A phenylalanine on a loop, with two more close by in the sequence, marked the site explored here on the target, a tail fiber assembly protein from Enterobacteriaceae.

The target sequence: MQHCKNFTETVELTPVQQEMKDSFCFRFIHDENGVDWYILQKKFMPDSLKLMYDQNGLIIYADKDVTKLFPLNCSVVEFADTDIPDDFQPGKFTYSNGTIAPVQIDYVALATAERDRRMAVVTARINQLTEAQDDGDITNSELVELAALREFRTKLRRLDLTTAPDIDWPSS

The starting design, a 66-residue minibinder: MTFSFRDKRISDFSDDDLEALMKADFEGYDVRANLVTLANGNRRAIFQFYKDGELEYSTFILDPSR

Predicted structure:
């Protein structure tokens, strides 16, 4: 089972490598041991699944054809089909120490990001209407909107996000 | 120019990629291209350079947001 870690771009090219870069736009990368990717890729088993994972351990690509990988700033590890979770999907799983596991979902963090997104949208509209009010250029329907948006923003601010993912999102 | 690899469109390749493909054909490589979409949404074109039926190189990384 091959595991090649922490590929970076090769900057000090041999004359042959430089010619290939200049002639055909080839790029060269090497693993943390300084071994070139085109050498390493030949060492993988043909029938294994090759997992390409980023610096956080997130598996961002998987293929049995190792030549489809170009693991710049990534690592590559191979697994037999029998060792792959049935529900495996790139982008939804991590690799660490021989283990393929689902991404841990931080529901409070997700809810916080969504609340912050909604807060930004409503605040921008409130600011626009408040500027119109200050200019004496606000309609009665816009005053009703402004009051509703302020109430909505207060509801967003007061949400108990510790109940994520079961959040009762207010309607605007 | 119409440039056809299986399941690929000419718009999936940059002008630099197309020039490299034409040069590689001139130098006697049999070139295959694969478009790969990573889980983060980034797209890469991977070129496989065969000579005498053997894979000699596989490279070129493209950022489709050019």
């Amino acid at each position: 089972m091959q595991h090649c870690k922490n590929f970076t771009e090769t900057v000090e090219l041999t004359p042959v490598q430089q010619e290939m870069k200049d002639s055909f736009c080839f790029r060269f990368i090497h693993d943390e041991n300084g071994v070139d990717w085109y050498i390493l890729q030949k060492k993988f088993m043909p029938d294994s699944l090759k997992l390409m994972y980023d610096q956080n351990g997130l598996i961002i690509y998987a293929d049995k054809d190792v030549t489809k990988l170009f693991p710049l700033n990534c690592s590559v590890v191979e697994f037999a089909d029998t060792d792959i979770p049935d529900d495996f999907q790139p982008g939804k799983f991590t690799y660490s120490n021989g283990t393929i596991a689902p991404v841990q979902i931080d529901y409070v963090a997700l809810a916080t990001a969504e609340r912050d997104r909604r807060m930004a949208v409503v605040t921008a509209r409130i600011n626009q209407l408040t500027e119109a009010q200050d200019d004496g250029d606000i309609t009665n329907s816009e005053l009703v909107e402004l009051a509703a948006l302020r109430e909505f923003r207060t509801k967003l601010r007061r949400l108990d996000l510790t109940t994520a993912p079961d959040i009762d999102w207010p309607s605007s | 120019m119409t440039f056809s690899f299986r399941d690929k469109r000419i718009s999936d390749f940059s002008d630099d990629d197309l020039e490299a493909l034409m040069k590689a054909d001139f130098e006697g490589y049999d070139v295959r291209a694969n478009l790969v979409t990573l889980a983060n949404g980034n797209r890469r074109a991977i070129f496989q350079f065969y000579k005498d039926g053997e894979l000699e190189y596989s490279t070129f990384i493209l950022d489709p947001s050019r």

Nothing was measured in a lab; every structure and every effect came from computation. Each candidate carried one or two swaps in the binder and was compared with the baseline, the best design up to that point.

The first candidate changed glutamine 48 to serine on strand 2 and leucine 55 to asparagine on strand 3. The starting design had no reliable pose, so neither old residue had assignable contacts. The candidate's affinity was estimated to be close to the baseline's, and it was set aside. Both new residues grazed target Thr67, and the asparagine also brushed target Gln41 and Lys42, apparently too lightly to help.

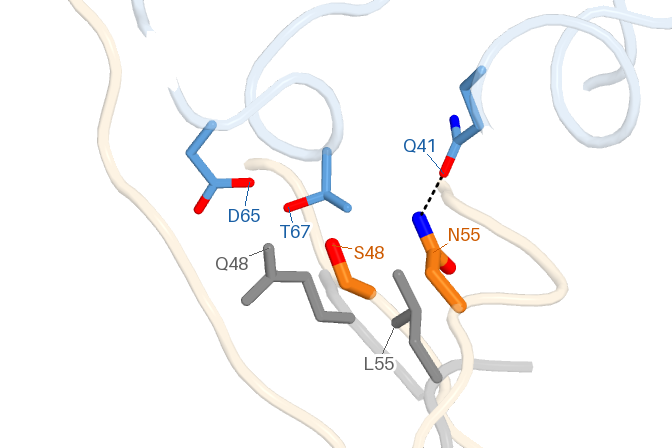
Glutamine 48 to serine and leucine 55 to asparagine, old side chains in gray and new in orange, with target Gln41, Asp65 and Thr67 in blue. Dashes in these pictures mark polar contacts in a single prediction; the text goes by what most predictions agree on, which may be fewer bonds.

Phenylalanine 60 to threonine altered another strand 3 residue with no defined partners. Introducing it gave no predicted shift in binding. The threonine lay against target Arg27 and Phe70, which seemingly was not enough, and it was dropped.

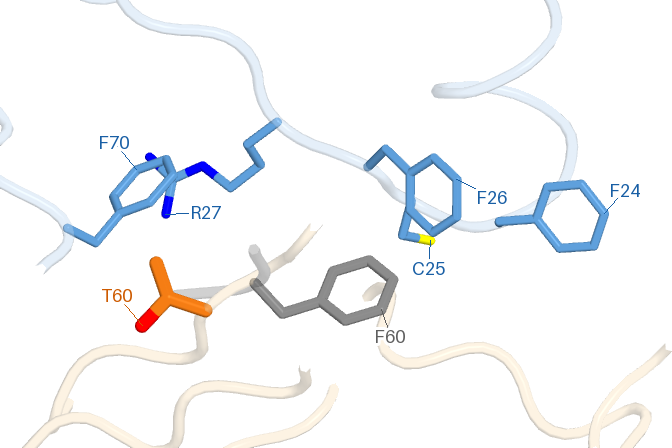
Phenylalanine 60 to threonine, with target Phe24, Phe26, Arg27 and Phe70.

Aspartate 25 to glutamate, on helix 1, came with arginine 44 to leucine, on strand 2; again the old contacts were undefined. The takeaway was that predicted binding improved greatly, and this candidate became the baseline. The glutamate rested on target Phe24, and the leucine just reached target Phe70. Longer reach at one position or lost charge near a nonpolar patch at the other may have helped, but neither swap was tested alone.

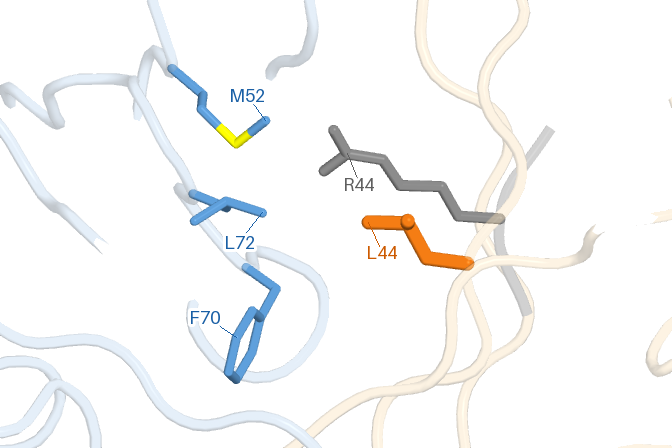
Arginine 44 to leucine, with target Met52, Phe70 and Leu72.

On strand 3, glutamate 54 to tyrosine and glutamate 56 to phenylalanine replaced residues that skimmed target Lys42 and Tyr38, respectively. The computed strength of binding persisted, and the baseline stayed. The tyrosine found no lasting partner and the phenylalanine only skimmed target Tyr38, so the rings probably buried little surface.

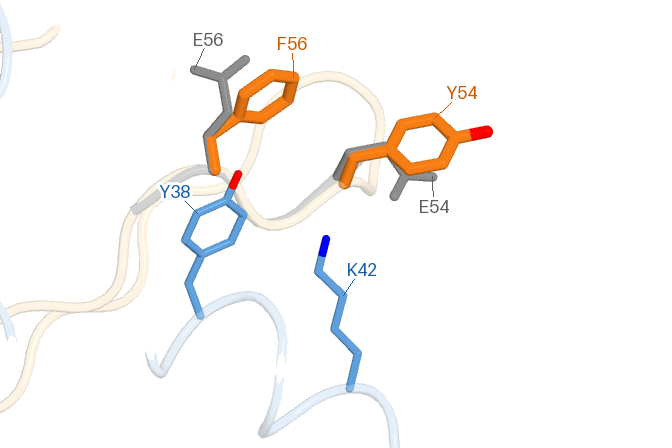
Glutamate 54 to tyrosine and glutamate 56 to phenylalanine, with target Tyr38 and Lys42.

Leucine 55 to isoleucine was paired with glutamate 56 to aspartate. The leucine had nestled against target Tyr38, Gln41 and Lys42, its backbone hydrogen-bonded to that lysine, while the glutamate grazed the tyrosine. Predicted affinity afterward stood far below the baseline's. The isoleucine kept only target Tyr38, which the aspartate brushed. Binder Phe26, Val36 and Phe60 also lost their packing against target Phe26, Lys68 and Leu72, respectively, suggesting that the pair disturbed the wider fit.

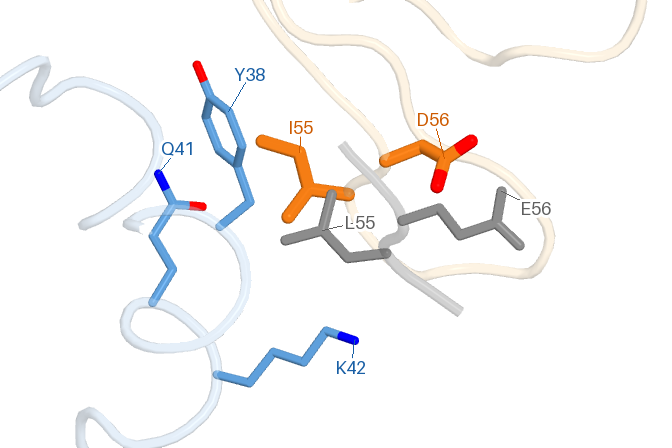
Leucine 55 to isoleucine and glutamate 56 to aspartate, with target Tyr38, Gln41 and Lys42.

The next candidate combined phenylalanine 3 to valine, in a loop, with threonine 59 to isoleucine, on strand 3. The phenylalanine had lightly touched target Ser23 and Phe24; the threonine had sat against target Phe26 and Phe28 and hydrogen-bonded to the backbone of target Arg27. In the model, these swaps rendered the binder far less sticky toward the target. No reliable pose remained. Isoleucine may have crowded the target's rings, though the valine could also have been responsible.

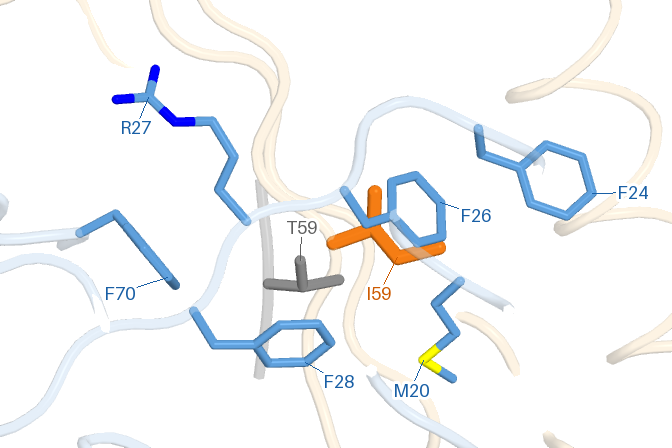
Threonine 59 to isoleucine, laid onto the earlier design's pose, with target Phe26, Arg27 and Phe28.

Proline 64 to glutamate changed a loop residue that had no steady contact with the target. This candidate's affinity was estimated to be much lower than the baseline's. It could not be placed with confidence, and the contacts did not explain why.

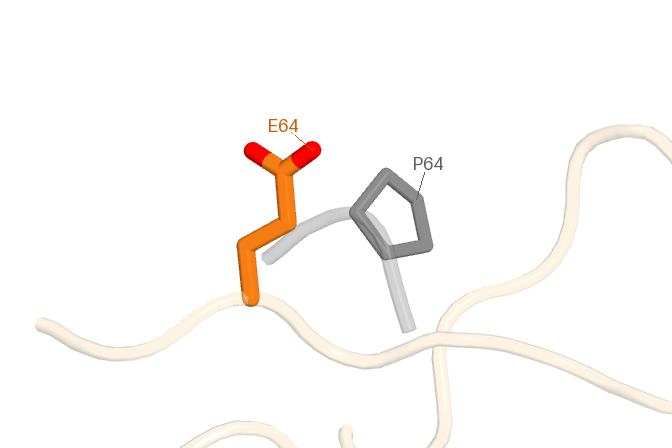
Proline 64 to glutamate, laid onto the earlier design's pose, with no target residue near enough to draw.

Isoleucine 46 to valine shortened a strand 2 side chain that lay against target Lys68, Leu69 and Phe70. Introducing it brought a steep decline in predicted binding. The pose became uncertain with just one carbon removed, suggesting that this target loop needed a closely fitted partner.

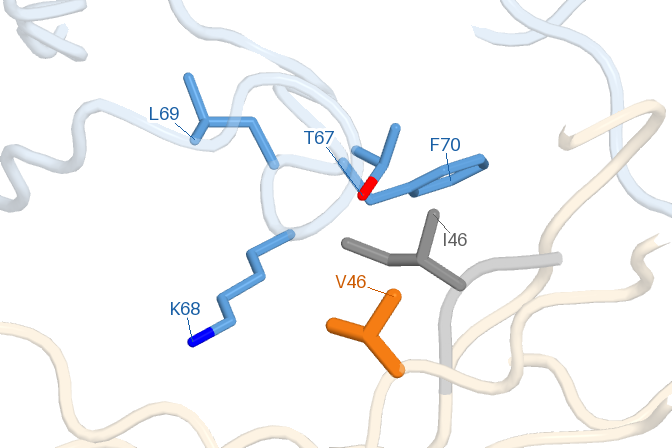
Isoleucine 46 to valine, with target Lys68, Leu69 and Phe70.

Isoleucine 46 to arginine, facing that same loop, came with phenylalanine 49 to tyrosine, whose original ring reached from strand 2 to target Met20 and Phe26. The upshot was that modelled binding deteriorated sharply. No trustworthy pose emerged. Both swaps put polar groups into largely nonpolar contacts, and either could have done the damage.

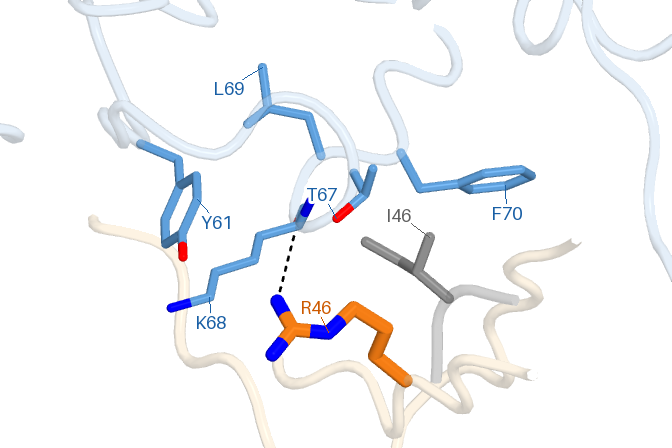
Isoleucine 46 to arginine, with target Tyr61, Lys68, Leu69 and Phe70.

Glutamine 48 to phenylalanine replaced an amide that hydrogen-bonded to target Gln41 and leaned on target Thr67. For this candidate, the expected strength of binding shrank greatly. The binder had no settled placement, perhaps because the ring added bulk and could not supply the hydrogen bond.

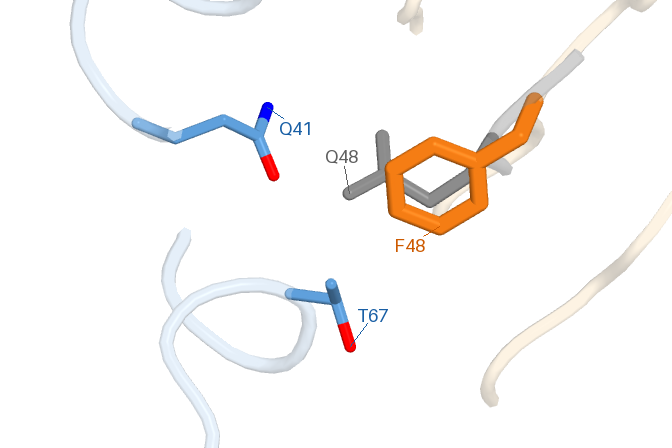
Glutamine 48 to phenylalanine, with target Gln41 and Thr67.

Leucine 55 to valine revisited, as a single swap, the contact with target Tyr38, Gln41 and Lys42. Computed affinity stood far below that of the baseline. The valine met target Thr67 instead. Binder Ser58 lost its hydrogen bond to target Gln41, and binder Phe26 and Val36 again lost packing. Valine and isoleucine both branch next to the backbone, so leucine's shape probably suited this target helix better.

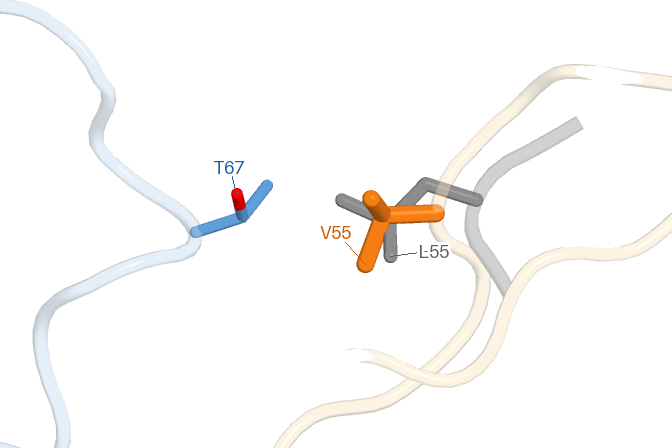
Leucine 55 to valine, the old binder laid onto the new pose, with target Thr67.

Phenylalanine 60 to glutamate changed a residue that lay against target Arg27, Phe70 and Leu72 and shared a backbone-to-backbone hydrogen bond with that arginine. The swap was predicted to render the binder much less sticky. No dependable pose survived. A carboxylate can pair with arginine, but it was probably a poor neighbor for the two nonpolar residues.

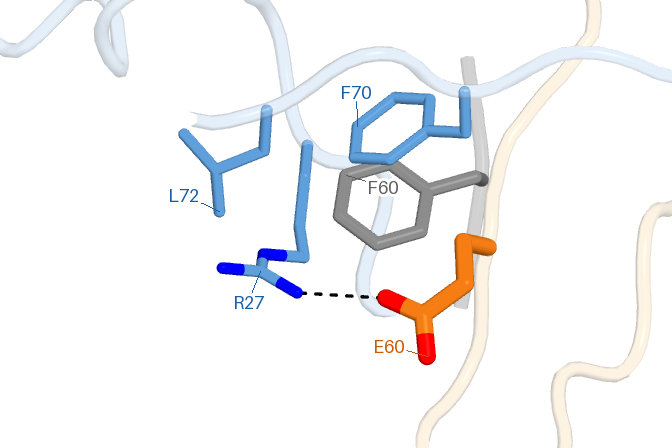
Phenylalanine 60 to glutamate, with target Arg27, Phe70 and Leu72.

Phenylalanine 3 to tyrosine added a hydroxyl to the ring that brushed target Ser23 and Phe24. Affinity was estimated to be near the baseline's, and the swap was not kept. The tyrosine held no steady contact. Binder Gln48 gained a hydrogen bond to the backbone of target Thr67, while the packing between the two chains' Phe26 residues disappeared, as did the backbone bond from binder Phe60 to target Arg27. These changes may have roughly cancelled.

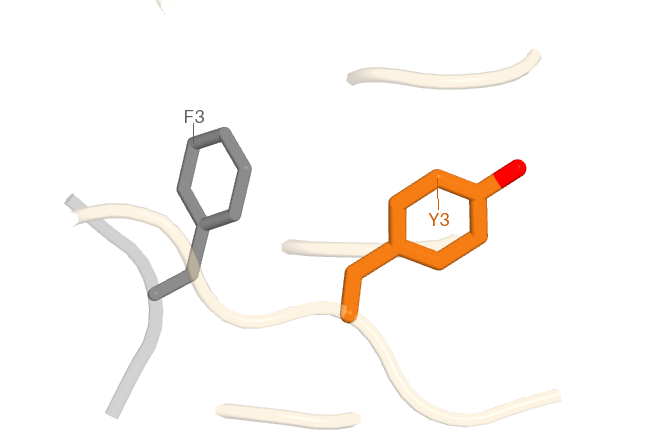
Phenylalanine 3 to tyrosine, the old binder laid onto the new pose, with no target residue near enough to draw.

Phenylalanine 5 to tyrosine altered another loop ring, one that grazed target Phe24. Introducing it produced no real shift in predicted binding, and the baseline stayed. The tyrosine had no persistent partner, although binder Gln48 again gained the bond to target Thr67. The position seemed peripheral.

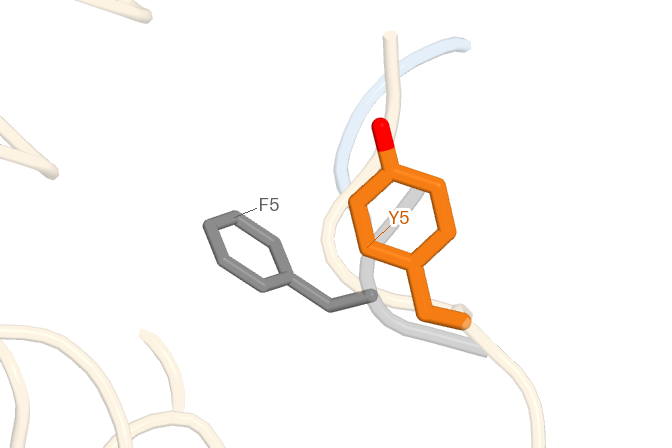
Phenylalanine 5 to tyrosine, the old binder laid onto the new pose, with no target residue in drawing range.

Phenylalanine 49 to tryptophan enlarged the ring resting on target Met20 and Phe26. The takeaway was that computed binding deteriorated. Tryptophan kept both partners, but binder Phe26 came away from target Phe26, and binder Thr59 lost its hydrogen bond to target Arg27. The larger ring probably displaced its neighbors.

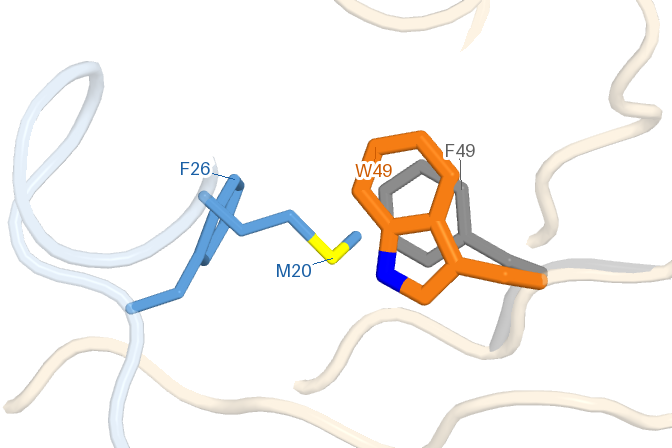
Phenylalanine 49 to tryptophan, with target Met20 and Phe26.

Phenylalanine 60 to aspartate returned to the contact with target Arg27, Phe70 and Leu72. The predicted strength of binding shrank severely. As with glutamate, no clear pose remained, supporting the inference that this patch disfavored negative charge.

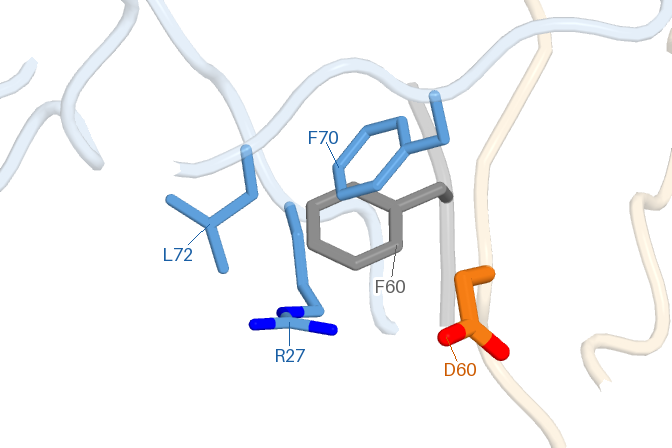
Phenylalanine 60 to aspartate, with target Arg27, Phe70 and Leu72.

Phenylalanine 60 to methionine offered those same target residues a flexible, sulfur-containing side chain. Predicted affinity stood above that of the baseline, and this candidate took its place. Methionine kept the backbone bond to target Arg27 but packed only against target Phe70, while binder Gln48 gained the bond to the backbone of target Thr67. A pliable nonpolar chain may have let the strands settle better.

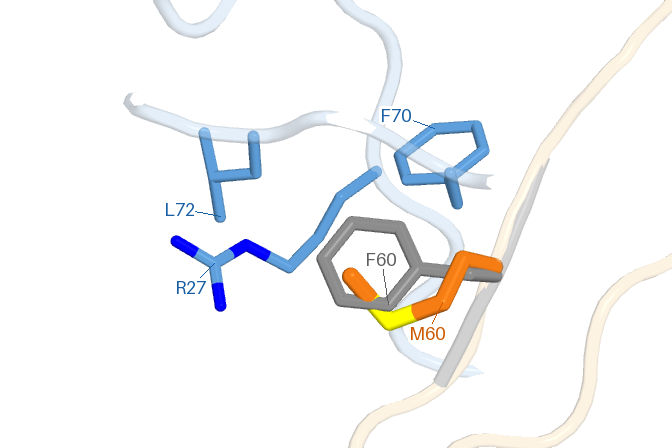
Phenylalanine 60 to methionine, with target Arg27, Phe70 and Leu72.

Isoleucine 61 to arginine changed a strand 3 residue that leaned on target Phe26. In the model, it rendered the binder no more or less sticky, and it was not carried forward. Arginine kept that contact, added target Cys25 and hydrogen-bonded to the backbone of target Phe24. Binder Arg32 lost a hydrogen bond to target Thr67, possibly offsetting the gains.

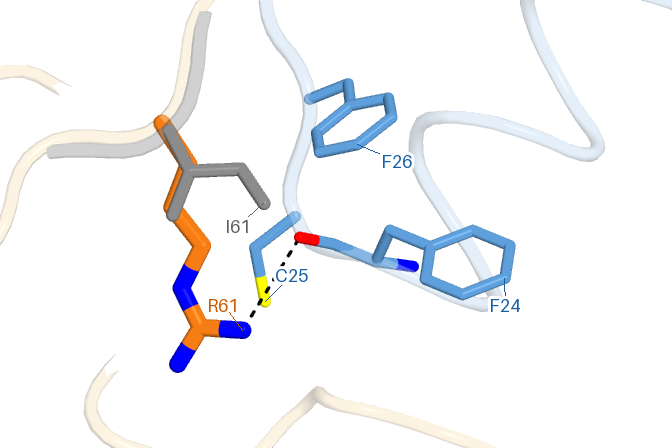
Isoleucine 61 to arginine, with target Phe24, Cys25 and Phe26.

Threonine 59 to alanine trimmed the side chain that met target Phe26 and Phe28 and bonded to the backbone of target Arg27. The candidate's affinity was estimated to be higher than the baseline's, and the swap was kept. Alanine retained both rings without the hydrogen bond, and binder Met60 now packed against target Arg27, although binder Arg32 lost its bond to target Thr67. A smaller residue probably let the strand sit closer, which would also fit the earlier result involving isoleucine.

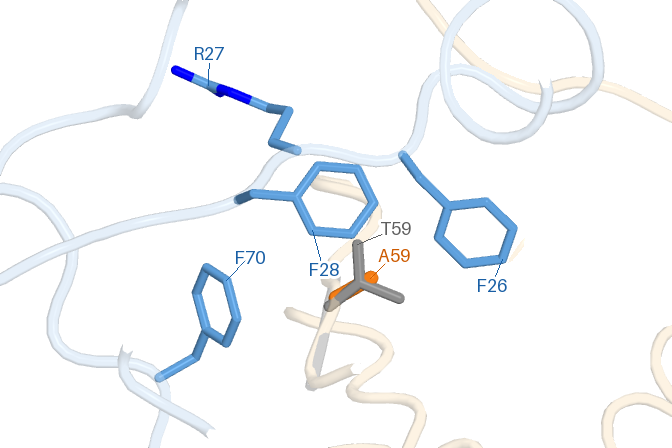
Threonine 59 to alanine, with target Phe26, Arg27, Phe28 and Phe70.

That candidate was the best overall, with a confidently modelled interface and predicted binding far better than at the start. It carried aspartate 25 to glutamate, arginine 44 to leucine, threonine 59 to alanine and phenylalanine 60 to methionine.

Its sequence: MTFSFRDKRISDFSDDDLEALMKAEFEGYDVRANLVTLANGNRLAIFQFYKDGELEYSAMILDPSR

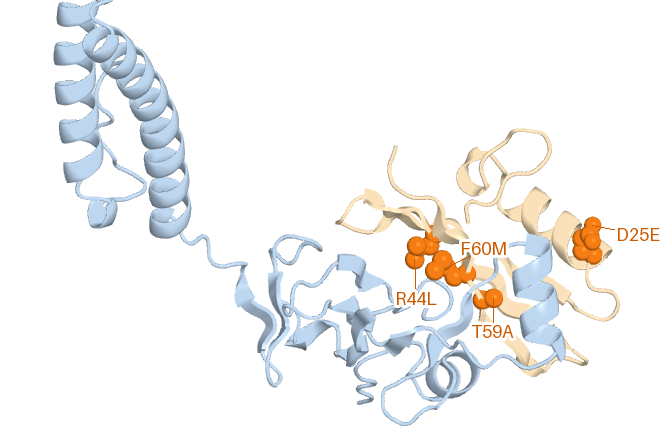
The whole final complex, with the target in pale blue, the binder in pale orange and the side chains that differ from the start as orange spheres.

The predictions favored a binder that covered target Met20, Phe24, Phe26 and Phe28 with well-fitted, mostly nonpolar side chains: phenylalanine rather than tryptophan at binder position 49 and a small alanine at 59, with either isoleucine or arginine at 61. Position 60 did best as methionine, its side chain on target Phe70 and its backbone paired with target Arg27. Binder Ile46 suited the target loop from Lys68 to Phe70, binder Gln48 supplied hydrogen bonds to target Gln41 and Thr67, and binder Leu55 fitted the target helix around Tyr38. Binder Glu25 and Leu44 were favored as a pair.

New aromatic residues at binder positions 3, 5, 54 and 56 brought no predicted gain. The predictions argued against acidic residues at 60, valine at 46 or 55, phenylalanine at 48, extra bulk at 49, and glutamate in place of the proline at 64.